Researcher: The target is a putative PIN family toxin component of a Sphaerochaeta toxin-antitoxin system.

Target sequence: MRRLFVVIDTNVLVSAMIKYDSNPGQVIEFAFKGEFIPVLNEQIVSEYKEVLARPKFKLTEELISFIIDGIVDKAVMIEAEEIKIDMPDPKDVVFYAVTMEAKKLTDTYLVTGNLKHFPSRSFIVTPKQLLEVLSLRR

Starting nanobody: QVQLQESGGGLVQPGGSLRLSCAASGSTSFIIFMGWYRQAPGKQRELVAAIFGDSLTLYADSVKGRFTISRDNAKNTVYLQMNSLKPEDTAVYYCTALVSPSGEYYWGQGTQVTVSS

Modeller: All structures and outcomes here are a model's predictions, plausible but untested by experiment.

Researcher: Numbering each chain sequentially, what do the nanobody mutations F52→L, S100→F and Y105→P do?

Modeller: They weaken the modelled interaction. The smaller L52 in CDR2 no longer reaches target M17. In CDR3, F100 gains nonpolar contacts, but hydrogen bonds to the target backbone at I18 and K58 disappear. The starting nanobody remains the baseline.

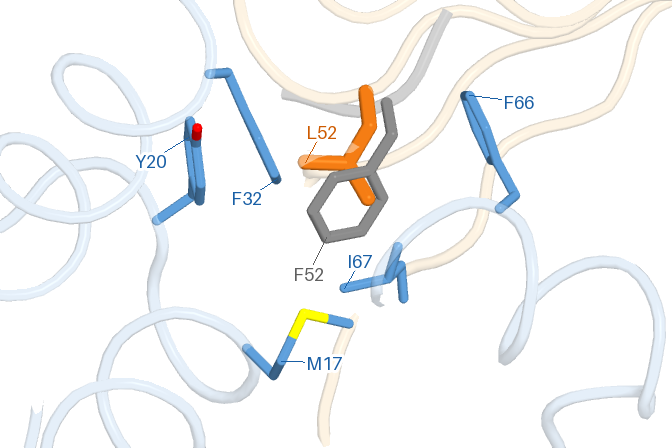
F52→L near target M17, Y20, F32 and I67, with the old side chain gray, the new orange and the target blue. Here and below, any dashes link polar atoms that lie close in one sampled model; the text follows the consensus of the predictions, so the two can differ.

Researcher: What about F33→Y, D54→E and Y105→H?

Modeller: Predicted strength stays about the same, so the baseline stands. The longer E54 forms a salt bridge with target K33 but remains near the like charge of target E29. H105 loses the tyrosine's contacts, possibly cancelling any gain.

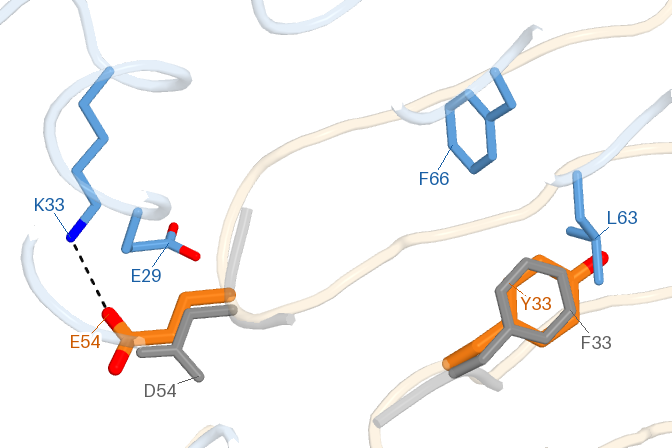
D54→E and F33→Y with target E29, K33, L63 and F66.

Researcher: And S29→G, D54→N and L58→K?

Modeller: The modelled interaction gets stronger, and this design becomes the baseline. Neutral N54 keeps the backbone hydrogen bond to target E29 without the repulsion, which may help, though its effect isn't isolated. Binder G29 makes no lasting contact, and binder K58 lies against target F66 as leucine does.

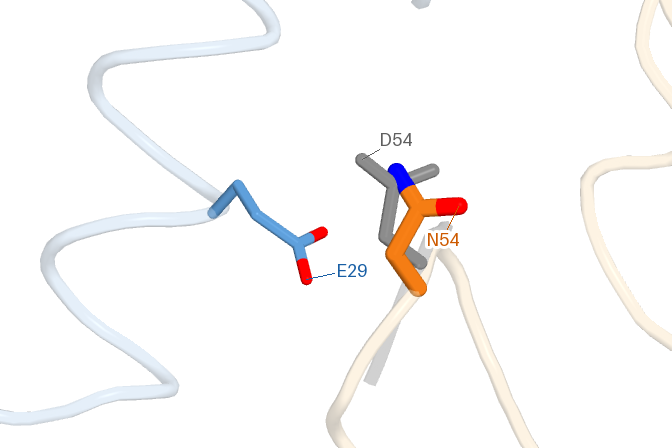
D54→N beside target E29.

Researcher: How do S55→Y, L56→K and T57→A fare in CDR2?

Modeller: The predicted interaction is far weaker, with no reliable placement of the nanobody. In the baseline, S55 hydrogen-bonds to target E29, and L56 rests against target F32, F66 and G70. Putting a charge into that nonpolar patch is plausibly costly.

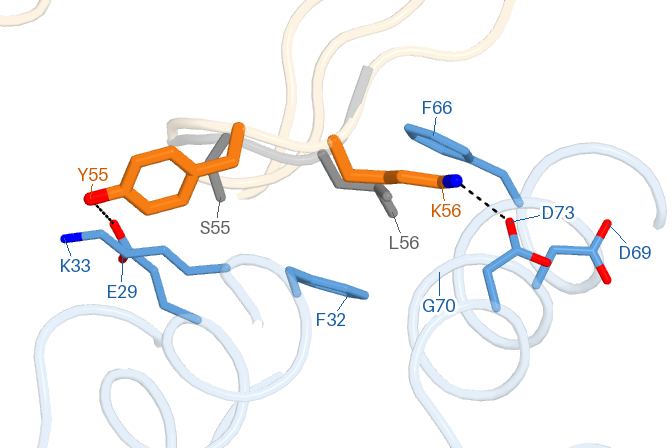
L56→K and S55→Y near target E29, F32, F66 and G70.

Researcher: What happens with F30→L, S55→G and L56→F?

Modeller: They make the modelled interaction far weaker, leaving the pose too uncertain to read. Glycine cannot supply serine's side-chain hydrogen bond, and phenylalanine may fit poorly in the space L56 occupies.

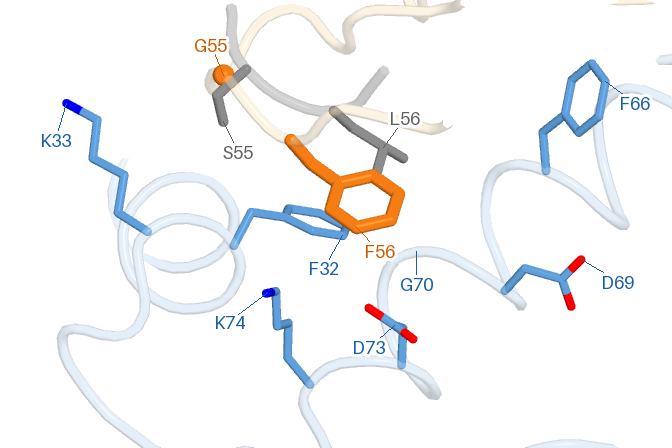
L56→F and S55→G near target F32, K33, F66 and G70.

Researcher: What of I32→V, F33→Y and E104→P?

Modeller: A stronger predicted interaction makes this the new baseline. In CDR1, V32 keeps target Y20 but loses M17, while Y33 keeps target F66 but loses L63. P104 has no stable contact. The benefit may be indirect, since binder F52, P101 and Y105 gain contacts with target Y20, M17 and T60, respectively.

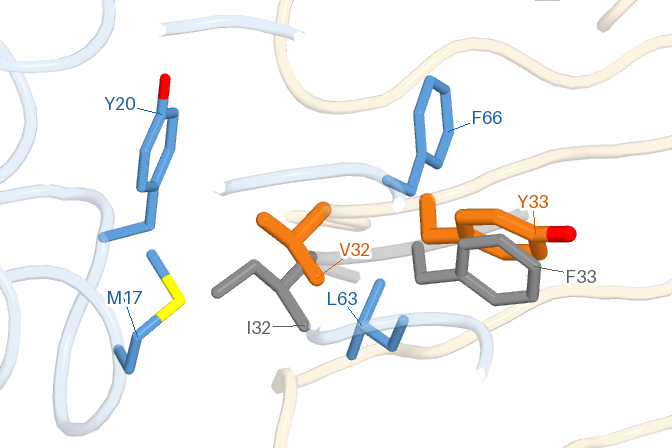
F33→Y and I32→V with target M17, Y20, L63 and F66.

Researcher: And N54→E, S55→A and L98→K?

Modeller: The modelled interaction is essentially unchanged, and the baseline stays. E54 pairs with target K33 but brings a negative charge back beside E29. A55 trades a hydrogen bond for contact with target F32 and K33, and K98 only grazes target L63. Gains and losses may balance.

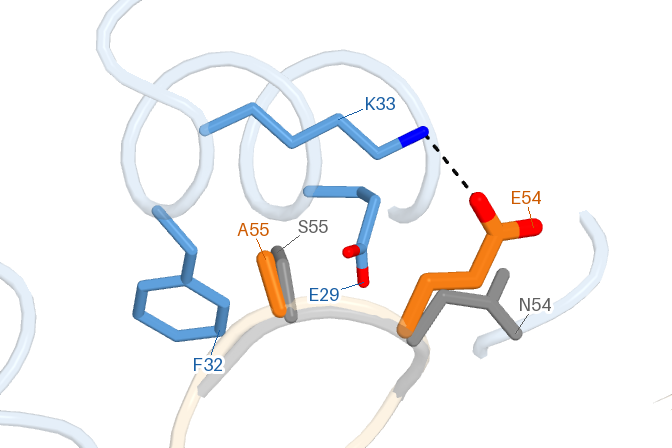
S55→A and N54→E with target E29, F32 and K33.

Researcher: What comes of F30→L, F52→Y and S55→D?

Modeller: The predicted interaction weakens sharply. Baseline F52 nestles among target M17, Y20, F32, L63, F66 and I67. Y52 instead lies against target E62, while L30 meets part of that nonpolar cluster. D55 loses the hydrogen bonds to target E29, perhaps through repulsion.

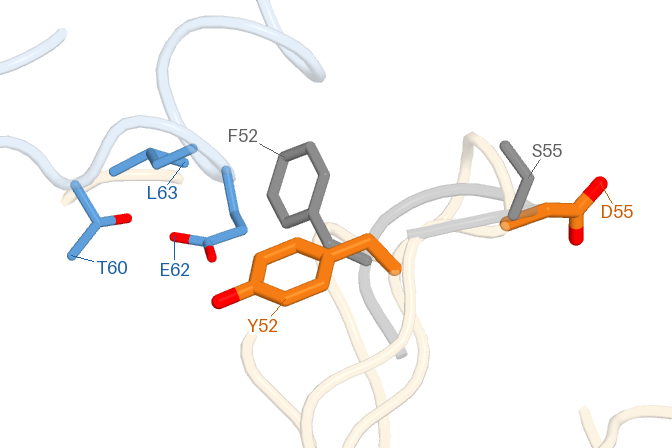
F52→Y and S55→D with target T60, E62 and L63, the old binder superimposed on the new pose.

Researcher: How about I31→L, S55→W and S102→G?

Modeller: Together they strengthen the modelled interaction, and all three join the baseline. W55 gives up serine's hydrogen bonds but spreads its broad ring over target E29, F32 and K33, while binder N54 gains a hydrogen bond to E29. L31 and G102 make little or no contact, so tryptophan is a plausible, unproven contributor.

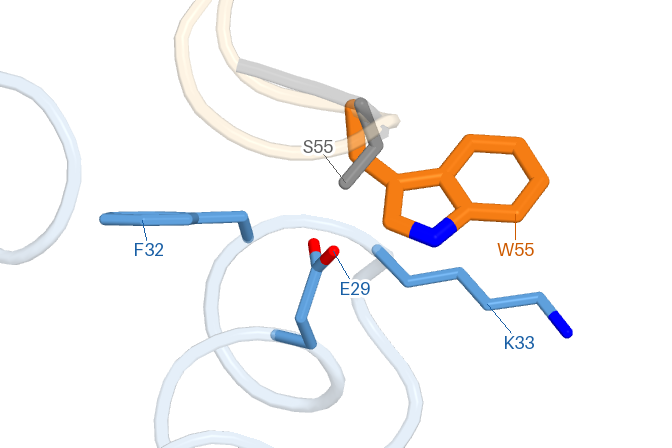
S55→W with target E29, F32 and K33.

Researcher: What do A50→G, F52→Y and K58→N do?

Modeller: The computed interaction becomes much weaker, although Y52 and N58 both hydrogen-bond to the target backbone. Y52 loses target F32, F66 and I67, and G50 hardly reaches F66. The polar bonds apparently fail to replace the nonpolar packing.

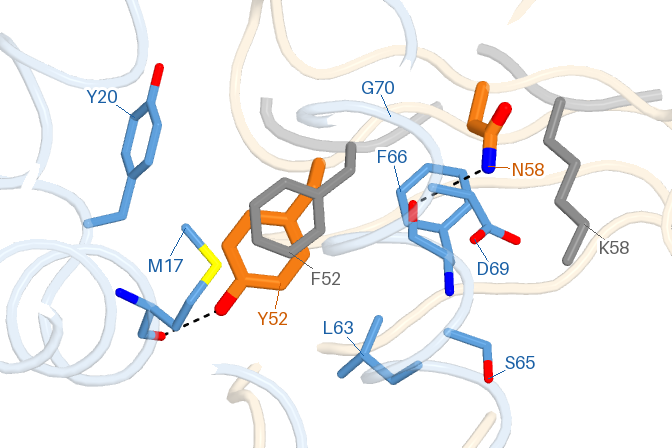
F52→Y and K58→N near target M17, Y20, L63 and F66.

Researcher: And Y33→L, I51→V and L98→F?

Modeller: This design has a weaker modelled interaction. Position 33 switches from target F66 to L63, and F98 reaches target L59. Hydrogen bonds from binder Y37 to target E62 and binder Y105 to target T60 vanish, which may outweigh the added packing.

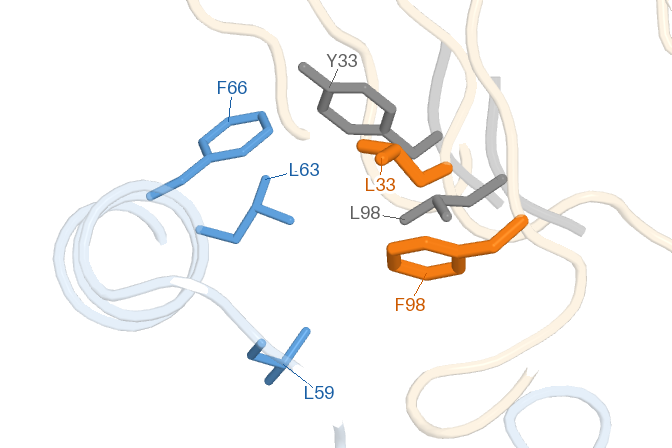
Y33→L and L98→F with target L59, L63 and F66.

Researcher: What about N54→E, V99→P and G102→V?

Modeller: The predicted interaction weakens. V102 gains contact with target L59, but E54 keeps only the backbone hydrogen bond to target E29, and binder W55 no longer rests on that glutamate. A looser hold there could explain the result.

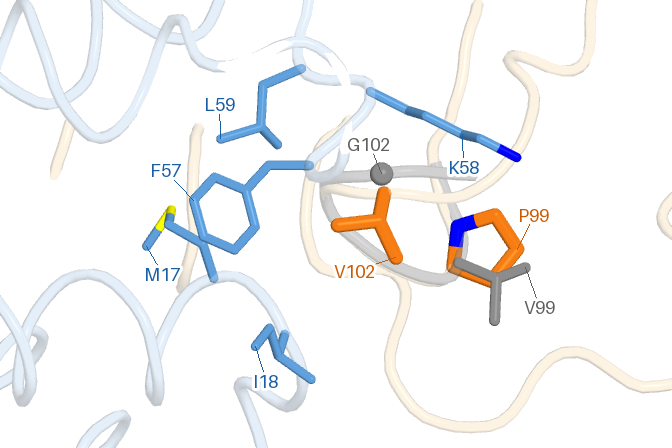
G102→V and V99→P near target M17, F57, K58 and L59.

Researcher: How does the design with Y33→M, W55→Y and P101→Y compare?

Modeller: Its modelled interaction is weaker. Y55 keeps tryptophan's partners, but M33 loses target F66. Y101 reaches target M17, Y20, L63 and I67, while binder F52 loses the first two, suggesting that the rings compete for one surface.

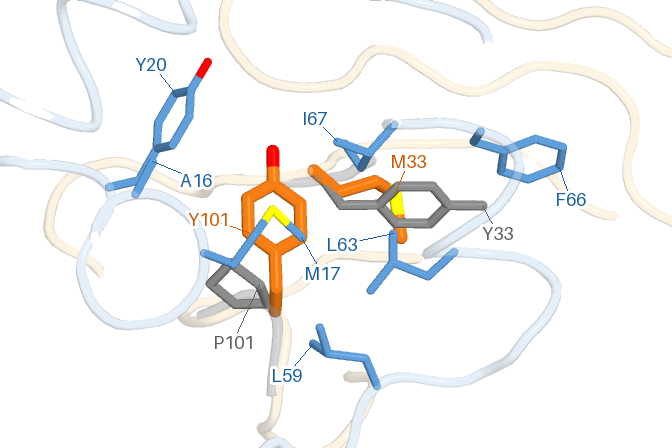
P101→Y and Y33→M near target M17, Y20, L63, F66 and I67.

Researcher: And A50→D, W55→L and P101→D?

Modeller: These leave the predicted interaction far weaker. L55 retains only target K33, D50 sets a charge against target F66, and D101 merely brushes target M17. Stripping water from carboxylates beside nonpolar groups is probably expensive.

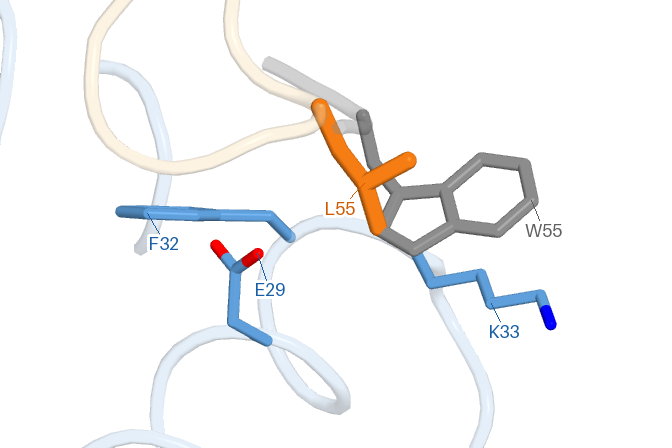
W55→L with target E29, F32 and K33.

Researcher: What follows from F52→V, K58→I and G102→W?

Modeller: The modelled interaction weakens greatly, and the nanobody shifts. Small V52 holds only target L63 and I67, while W102 meets target I18 and F57. Binder Y33 and A50 leave target F66. An underfilled site at 52 or bulk at 102 could drive the movement.

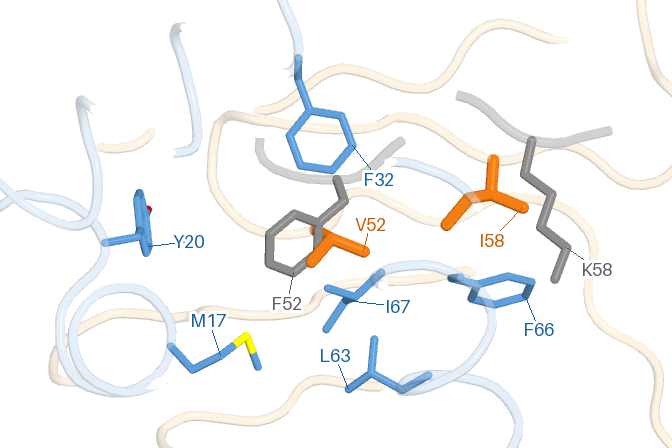
F52→V and K58→I among target M17, Y20, F32, L63, F66 and I67.

Researcher: What about N54→K, K58→V and P101→A?

Modeller: The prediction is a weaker interaction. A101 gains a backbone hydrogen bond with target M17 and touches target F57 and L59. However, K54 loses a hydrogen bond to target E29 and forms no salt bridge with it. Binder F52 also loses target L63, and Y105 its bond to target T60, perhaps tipping the balance.

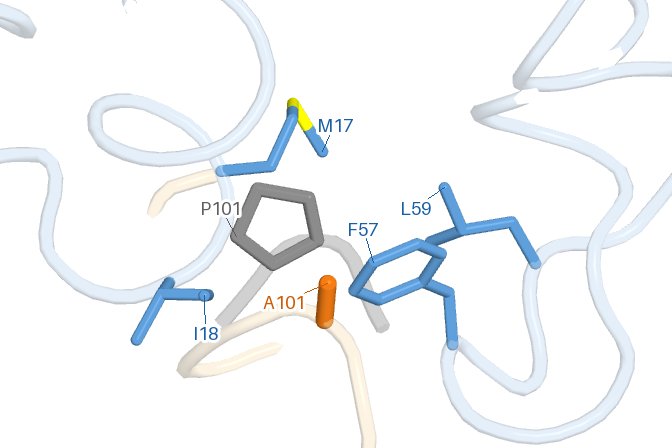
P101→A with target M17, I18, F57 and L59, the old binder superimposed on the new pose.

Researcher: And Y33→F, P101→L and Y105→N?

Modeller: The computed interaction gets much weaker. F33 still meets target F66, and L101 adds target L63. But N105 loses target T60, and framework Y37 loses its hydrogen bond to target E62. These losses may contribute, without clearly explaining so large a drop.

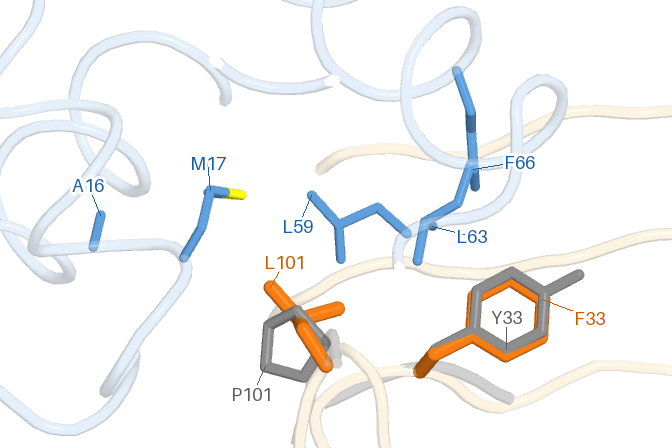
P101→L and Y33→F near target M17, L59, L63 and F66.

Researcher: Which design is best overall?

Modeller: The baseline carrying S29→G, I31→L, I32→V, F33→Y, D54→N, S55→W, L58→K, S102→G and E104→P. Its predicted interaction is far stronger than the starting nanobody's.

Final sequence: QVQLQESGGGLVQPGGSLRLSCAASGSTGFLVYMGWYRQAPGKQRELVAAIFGNWLTKYADSVKGRFTISRDNAKNTVYLQMNSLKPEDTAVYYCTALVSPGGPYYWGQGTQVTVSS

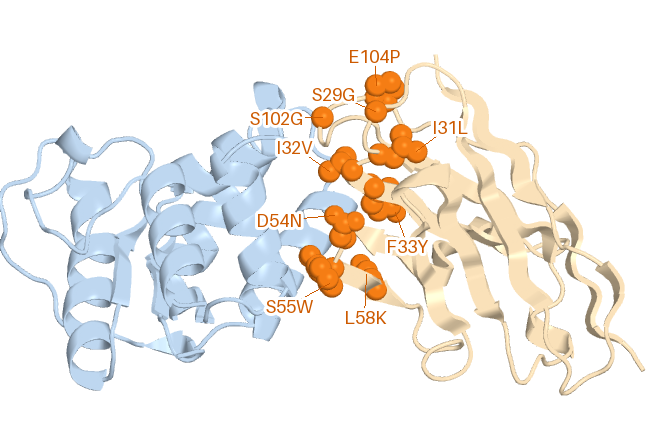
The final complex, with the target pale blue, the binder pale orange and the mutated side chains as orange spheres.

Researcher: What does this target want from a binder?

Modeller: The predictions favor well-fitted nonpolar side chains at the center: binder F52 among target M17, Y20, F32, L63, F66 and I67, with binder L56 alongside. Binder Y33, A50 and K58 help cover target F66, while compact V32 and P101 meet target Y20 and M17.

Around that center, they favor a neutral hydrogen-bonding N54 beside target E29, a broad W55 ring over target E29, F32 and K33, and tyrosines at 37 and 105 bonding to target E62 and T60.

They discourage replacing F52 or L56, placing charged groups against the nonpolar patch, and crowding it from position 101. Because the mutations come in groups, each preference remains an inference.